# Mutational analysis of a minibinder against an M15 metallopeptidase

A tryptophan on a β-strand presented its broad indole ring at the binding site of the target, an M15 family metallopeptidase from Eubacteriales. An 85-residue minibinder met this site mainly with its first helix and second strand. All structures and the direction of every change in binding were computational predictions, and none was checked by experiment.

Target sequence: MYKLSIVNEDRPLDALYIPESLVCEPVMHIWLVKEVYEAFYEMNRALQREGLPSIYGRRGYLCFAYQKKLFQNEVQKNIRQGLKAELAYEKARRTLMPPGCSEHQLGLCIDIALHHMQQDNSISIYEESPQFHWMREYATSYGFILRYPKDKMFYTKFSYRPWHYRYVGIGHAKKMAKLGLCLEEYYEAFYKE

Starting binder sequence: MKVTLIQKVPVERLNEFMVFVLNKLKNMEGIKKVKVDVDANDDNPDEAIVIIKFEAESEEVLEKVKEKLEEIREEVGDVGPIIIL

A model of the two together, with the target as the first chain:
């Protein structure tokens, strides 16, 4: 199932892969699969009706080439800080996926910012926000899951990212929430083979 | 015929440019073995060099690819001219 696709170093996407139906979000000028854009818009509207500050999509679809540039820049940053190439690479892959290995290339996820001008995603500041508390409770009603939760690193093989929400559709999102499963666990339990 | 094209693209426009390029080229008739890569512009770090490689059936097909890339250049803005290597 496309909406349940797992992308990582063991399941990389082709360099030319681009999803169907990408649209440009008009406020932050990020690209998302149309269904994902619509769900995010409705989620943001619901959050606003609760009287909370808006949320913003900082990153959506990222092409292979852009991910390559981001990753190479991070490796070079680590080399400039004195790490040898192997350690520079290993440090980079803890916080950024190599090209082809990021689900941002599926167009199914959003890095959600608390302000349109926010440049730093301090985890502690993010976690204290009313938008974060609301999304923990209600994002699944709009088809989104928190993709890389703190307590699931054994299964996801990636660090905690409180801003990274993945669209899987309302049915799957609610079922994962009810069962307490991350995407890897859910896939293994119901869609293995 | 093997073709290599390059375009200089501002880093801030890169993801948008690539969305249009991949959408226009992924099912275009008469080309195959499409590869798209990005390199640094050592002379201007705010720009990237996008490298587009493919095999075209004919020169007519090559001209169609160039026309599509020119359309993208106009749509995205600030994208450099198509250079054939």
């Amino acid at each position: 199932m496309y909406k349940l696709s797992i992308v990582n170093e063991d399941r990389p996407l082709d360099a030319l892969y681009i999803p169907e139906s990408l649209v440009c979000e008009p406020v932050m000028h990020i690209w998302l699969v149309k269904e994902v854009y619509e769900a995010f818009y409705e989620m943001n509207r619901a959050l606003q009706r609760e009287g909370l500050p808006s949320i913003y999509g900082r990153r959506g679809y990222l092409c292979f080439a852009y991910q390559k540039k981001l990753f190479q820049n991070e490796v070079q940053k680590n080399i400039r800080q004195g790490l040898k190439a192997e350690l520079a690479y290993e440090k980079a892959r803890r916080t950024l996926m190599p090209p082809g290995c990021s689900e941002h290339q599926l167009g199914l996820c959003i890095d959600i910012a608390l302000h349109h001008m926010q440049q730093d995603n301090s985890i502690s500041i993010y976690e204290e926000s009313p938008q974060f508390h609301w999304m923990r409770e209600y994002a699944t009603s709009y088809g989104f899951i928190l993709r890389y939760p703190k307590d699931k690193m054994f299964y996801t093989k990636f660090s905690y990212r409180p801003w990274h929400y993945r669209y899987v559709g309302i049915g799957h999102a609610k079922k994962m929430a009810k069962l307490g499963l991350c995407l890897e666990e859910y896939y293994e339990a119901f869609y293995k083979e | 015929m093997k073709v290599t094209l390059i375009q200089k693209v501002p880093v801030e426009r890169l993801n948008e440019f690539m969305v249009f390029v991949l959408n226009k080229l992924k099912n275009m008739e008469g080309i195959k073995k499409v590869k798209v890569d990005v390199d640094a512009n050592d002379d201007n770090p705010d720009e990237a060099i996008v490298i587009i490689k493919f095999e075209a059936e004919s020169e007519e097909v090559l001209e169609k690819v160039k026309e599509k890339l020119e359309e993208i250049r106009e749509e995205v803005g600030d994208v450099g001219p198509i250079i054939i290597l």

The site comprised that tryptophan, Trp31, with Leu22 and His29 on strands, loop residues Leu16 to Ile18 and Tyr61 to Cys63, and helical residues Ala65, Tyr66, Lys68 and Lys69. All mutations were in the binder, and each trial was built on and compared with the running best, initially the starting design.

Trial 1. Asn15Phe/Leu22Ser was computed to be strongly unfavorable. On the binder helix, Asn15 had hydrogen-bonded to the backbone of target Tyr61 and Cys63, while binder Leu22 had rested against target Ile18. The variant could not be placed reliably on the target. Losing either the amide or the nonpolar leucine could have been responsible.

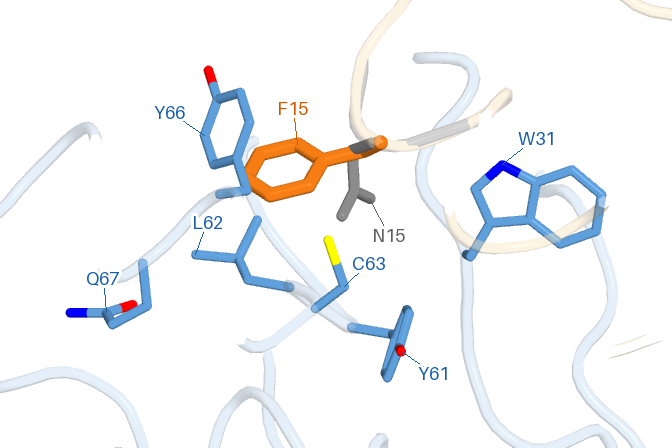
Asn15Phe is overlaid on the earlier design's pose near target Tyr61, Leu62, Cys63 and Tyr66, with the old side chain gray, the new one orange and target residues blue. Here and below, any dashes link polar atoms that lie close in one sampled model; the text follows the consensus of the predictions, so the two can differ.

Trial 2. Leu14Tyr was strongly disfavored by the calculation. The helix leucine had lain against target Tyr66, and with tyrosine no dependable binding mode emerged. The rigid aromatic ring may have been too bulky for this position.

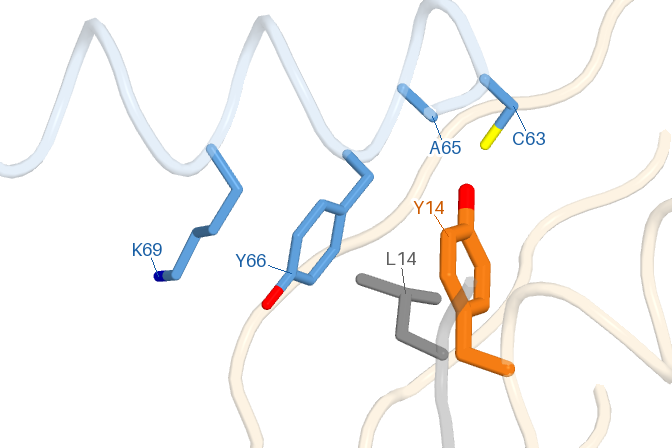
Leu14Tyr is shown with target Cys63, Ala65, Tyr66 and Lys69.

Trial 3. Met18Gly was computed to be unfavorable. Methionine had covered target Cys63 and Ala65, and the variant's placement was uncertain. Glycine offers no side chain for packing and tends to destabilize helices, so both effects may have contributed.

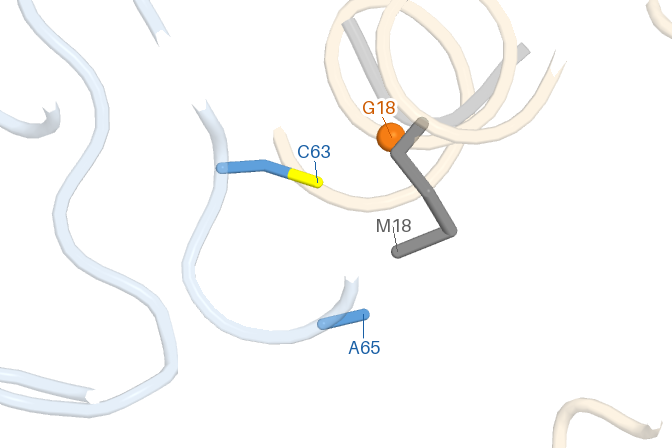
Met18Gly is shown with target Cys63 and Ala65.

Trial 4. Asn23Gln/Val36Ile was strongly favored by the calculation and became the running best. On the binder strand, isoleucine kept valine's contact with target Leu16 and offered more nonpolar surface. On the helix, Asn23 had only grazed target Ile18, and the longer glutamine brushed target Leu22 as well. Fuller packing was a plausible explanation, but these small contact changes did not readily account for so large a gain, and neither mutation was tested alone.

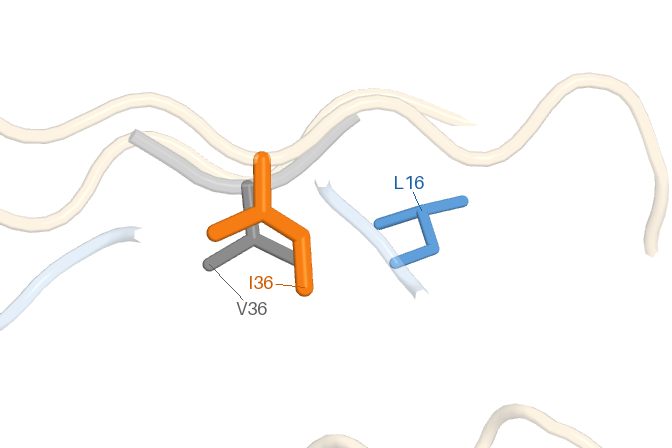
Val36Ile is shown beside target Leu16.

Trial 5. Leu14Phe/Phe20Leu was computed to be highly unfavorable. Binder Phe14 retained the contact with target Tyr66 and added Ala65, but Leu20 did not maintain the packing that phenylalanine had made against target Trp31. The cost could have come from that loss or from an aromatic ring at position 14, as trial 2 had suggested.

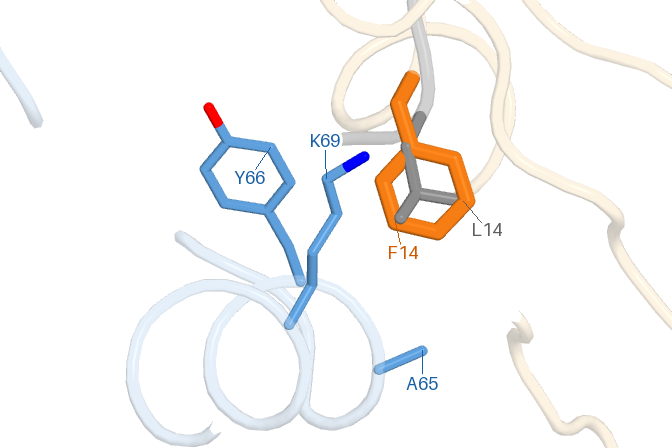
Leu14Phe is shown with target Ala65, Tyr66 and Lys69.

Trial 6. Val19Met was computed to be favorable and was carried forward. Both side chains reached from the helix to target Ile18, Leu22, Trp31 and Tyr61. Methionine, which is longer, unbranched and better suited to a helix, probably fitted this hydrophobic patch more closely. Elsewhere, binder Glu16 gained a hydrogen bond to target Trp31, and binder Leu14 and Gln23 settled against target Lys69 and Ile18, respectively.

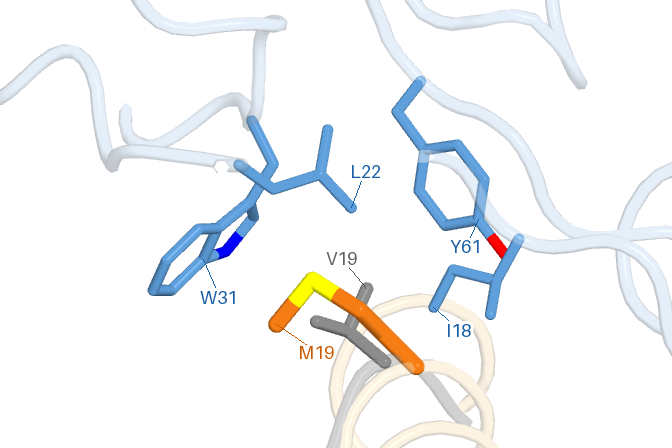
Val19Met is shown among target Ile18, Leu22, Trp31 and Tyr61.

Trial 7. Asn15Phe, now alone, was heavily disfavored by the calculation. Besides bonding to the target backbone, the asparagine had fitted against target Leu62 and Tyr66, whereas phenylalanine gave no credible pose. An amide can both donate and accept hydrogen bonds, a role that a phenyl ring presumably could not fill.

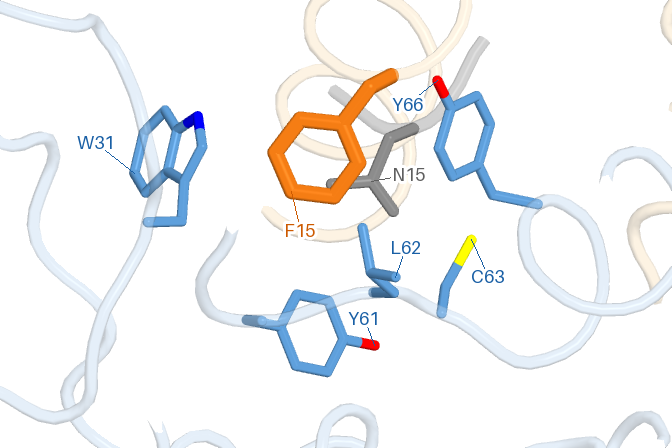
Asn15Phe is shown with target Trp31, Tyr61, Leu62, Cys63 and Tyr66.

Trial 8. Phe20Tyr/Ala40Tyr was computed to be about neutral and was not kept. Binder Tyr20 preserved the aromatic contact with target Trp31. On the strand, Ala40 had scarcely reached target Lys69, whereas Tyr40 lay against it and hydrogen-bonded to the backbone of target Ala65. Losses may have offset these gains: binder Leu14 left target Lys69, binder Glu16 lost its hydrogen bond to target Trp31, and binder Asp37 lost its salt bridge to target Lys68.

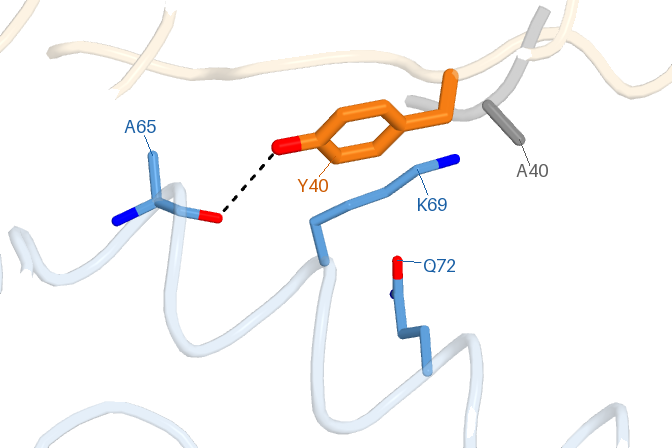
Ala40Tyr is shown with target Ala65, Lys69 and Gln72.

Trial 9. Glu16Ile was neither favored nor disfavored, and the running best stood. The glutamate had hydrogen-bonded to target His29 and Trp31. Isoleucine kept only the packing against Trp31, and binder Met18 lost touch with target Ala65. The hydrogen bonds apparently added little, perhaps because water competes for such polar groups.

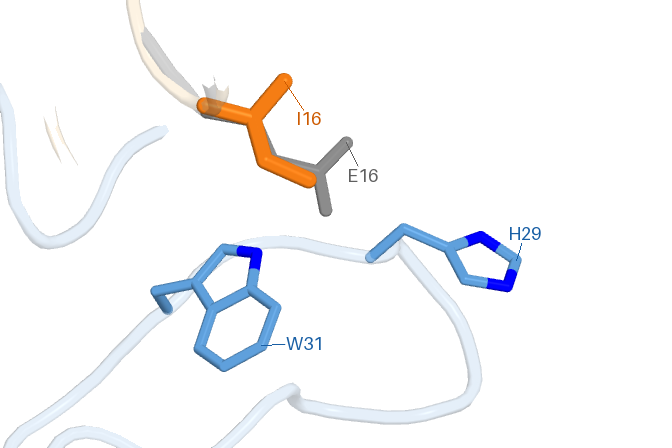
Glu16Ile is shown beside target His29 and Trp31.

Trial 10. Asn15His/Glu16Asp was computed to be strongly unfavorable. The original helix residues had bonded to the target's loop backbone and to its His29 and Trp31, respectively, and the variant's contacts could not be assigned with confidence. Because position 16 had tolerated isoleucine, histidine was the likelier cause, although the shorter aspartate could not be excluded.

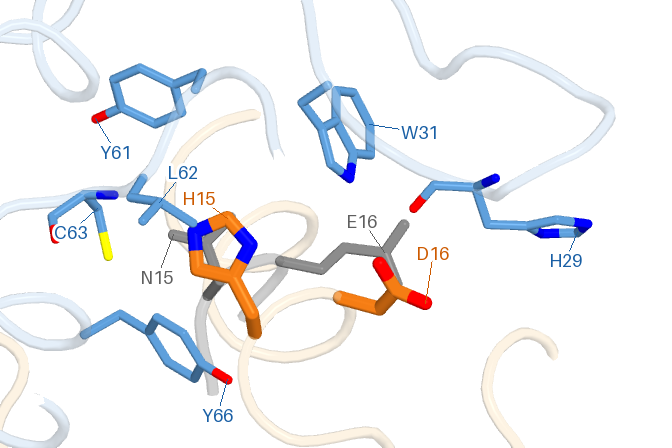
Asn15His/Glu16Asp is shown with target His29, Trp31, Tyr61 and Cys63.

Trial 11. The calculation strongly disfavored Asn15Leu/Ala40Gly. No reliable complex was obtained. Leucine resembles asparagine in size but cannot reproduce its hydrogen bonds to target Tyr61 and Cys63, which again pointed to the amide. Glycine, replacing an alanine at the fringe of target Lys69, may also have loosened the binder strand.

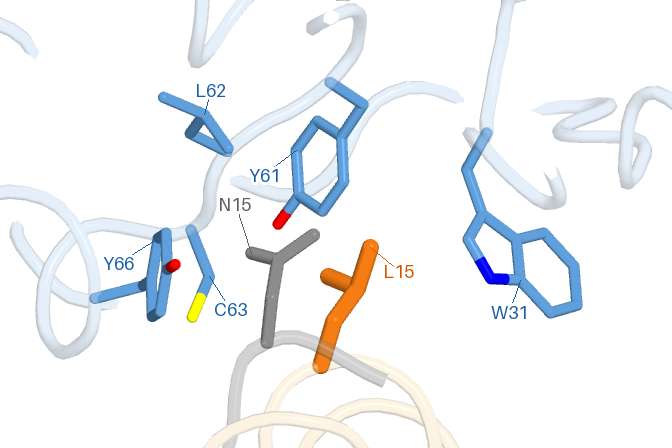
Asn15Leu is shown with target Tyr61, Leu62, Cys63 and Tyr66.

Trial 12. Gln23Met made little computed difference, so glutamine stayed. Methionine kept the contact with target Ile18 and extended to target Ser21. Reaching this small polar residue seemed to offer a nonpolar side chain no advantage.

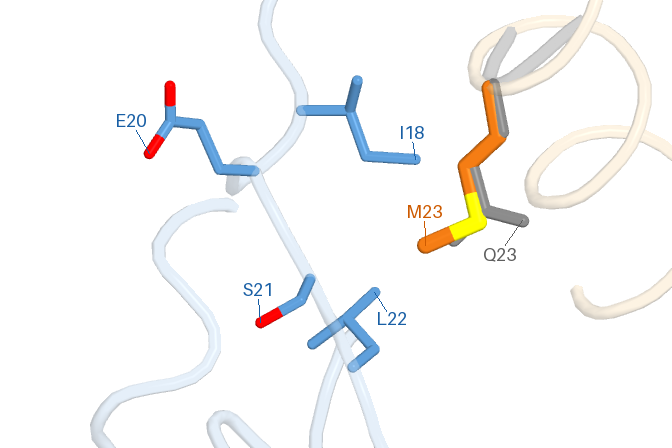
Gln23Met is shown with target Ile18, Glu20, Ser21 and Leu22.

Trial 13. Leu14Asn was favored by the calculation and entered the running best. Asparagine stayed against target Tyr66 but released target Lys69, which formed a salt bridge with binder Asp39, and binder Met18 gained contact with Tyr66. The compact polar residue may have freed the lysine for a charged partner. These gains apparently outweighed the approach of binder Lys35 to the like-charged target Lys68 and the separation of binder Val38 from target Ala65.

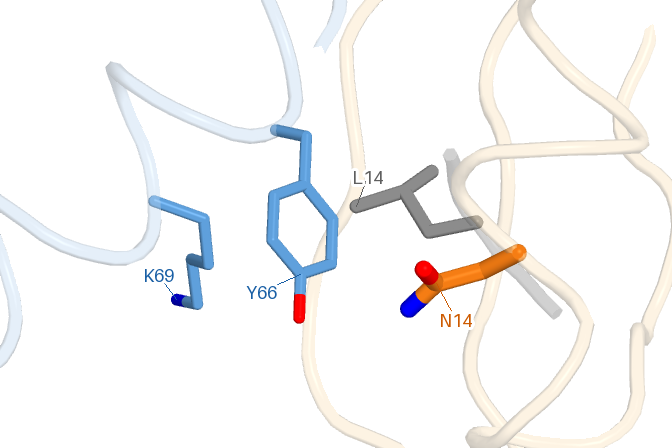
Leu14Asn is shown beside target Tyr66 and Lys69.

Trial 14. Met19Ile was computed to be unfavorable. In the running best, methionine touched target Leu22, Trp31 and Tyr61; isoleucine kept the aromatic partners but exchanged Leu22 for target Ile18. Binder Gln23 lost its packing with Ile18, although binder Val38 regained target Ala65. Like the earlier valine, isoleucine branches at its β-carbon, suggesting that the patch preferred a flexible, unbranched chain.

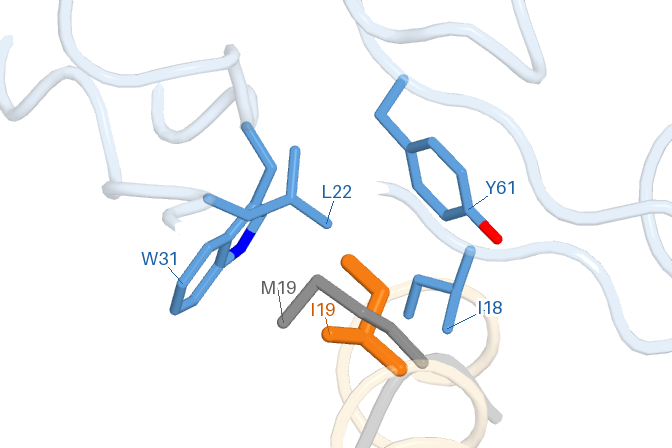
Met19Ile is shown among target Ile18, Leu22, Trp31 and Tyr61.

Trial 15. Met18Gly, repeated in the newer background, was strongly disfavored by the calculation. The methionine now spanned target Cys63, Ala65 and Tyr66, and without it the binder again had no well-defined placement. This broader packing might explain why the penalty exceeded that in trial 3.

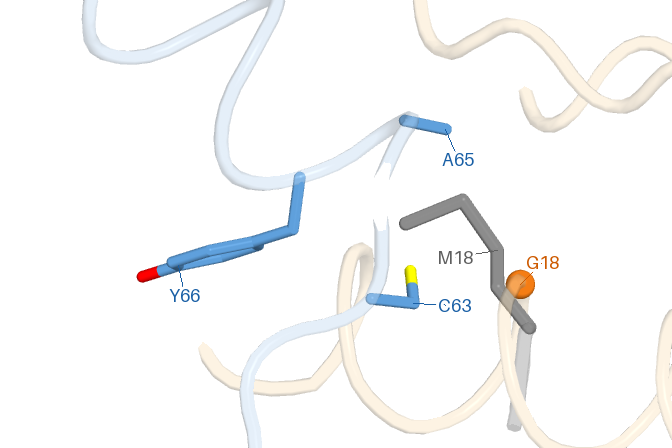
Met18Gly is overlaid on the earlier design's pose beside target Cys63, Ala65 and Tyr66.

Trial 16. Asn14Leu/Val34Leu was computed to be unfavorable. In a binder loop, Leu34 touched target Leu16 as valine had. The restored Leu14 contacted target Lys69 as well as Tyr66, and the salt bridge from binder Asp39 disappeared, as did the close approach of binder Lys35 to target Lys68. This reversal supported the interpretation of trial 13, though Val34Leu may have shared the cost.

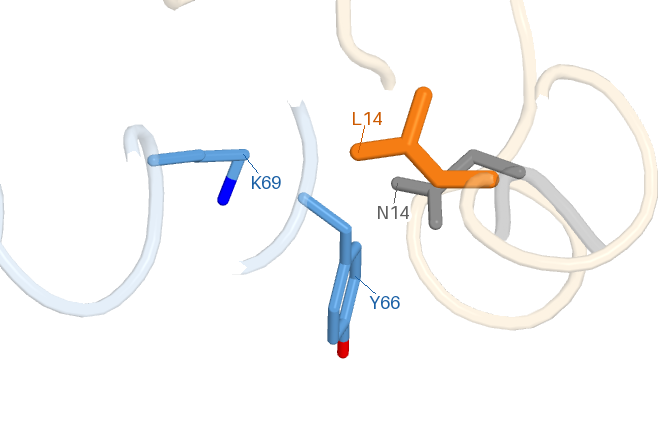
Asn14Leu is shown beside target Tyr66 and Lys69.

Trial 17. Ala40Glu was roughly neutral in the calculation and was not adopted. Glutamate made fuller contact with target Lys69 than alanine had, but formed no salt bridge, and binder Lys26 gained contact with target Ile18. Merely placing opposite charges together was apparently insufficient.

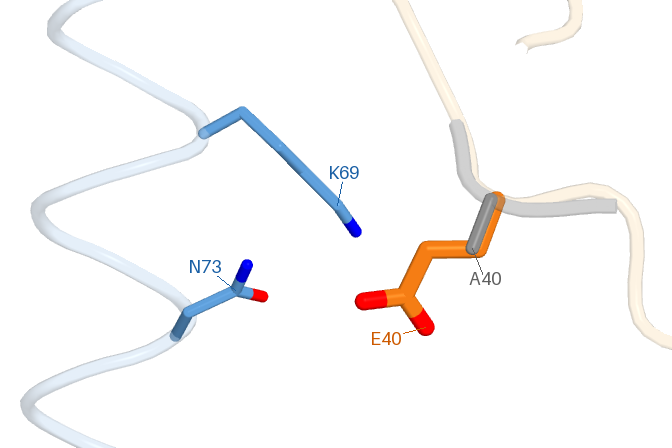
Ala40Glu is shown with target Lys69 and Asn73.

The best design overall came from trial 13 and carried Leu14Asn/Val19Met/Asn23Gln/Val36Ile. It was strongly favored by the calculation over the start, and its interface was predicted with confidence.

Final binder sequence: MKVTLIQKVPVERNNEFMMFVLQKLKNMEGIKKVKIDVDANDDNPDEAIVIIKFEAESEEVLEKVKEKLEEIREEVGDVGPIIIL

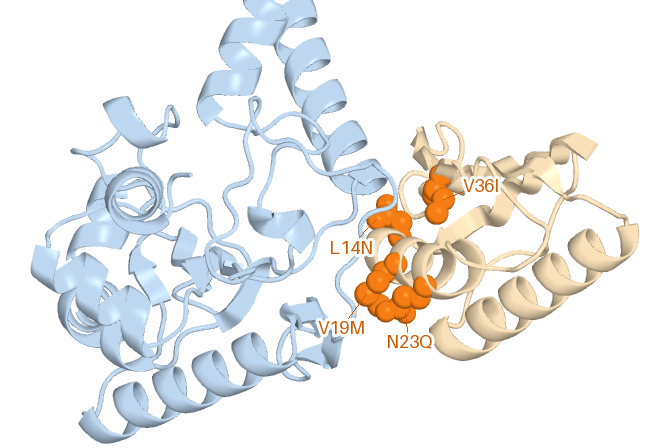
The final complex is shown with the target pale blue, the binder pale orange and side chains that differ from the start as orange spheres.

Against this target, the predictions favored an interface centered on the binder's first helix. Position 15 called for asparagine to bond with the backbone of target Tyr61 and Cys63, and position 18 for a side chain such as methionine across target Cys63, Ala65 and Tyr66. Unbranched methionine did best at 19, against target Leu22, Trp31 and Tyr61. Compact, polar asparagine did best at 14, probably by leaving target Lys69 to binder Asp39. Binder Gln23 and Ile36, at target Ile18 and Leu16, were favored as a pair, and an aromatic ring at 20 seemed worth keeping against target Trp31.

Binder positions 16 and 40 accepted some substitutions without benefit, as did 23 once glutamine was in place. The predictions argued against replacing binder Asn15, and against glycine at 18, β-branched residues at 19 and aromatic rings at 14.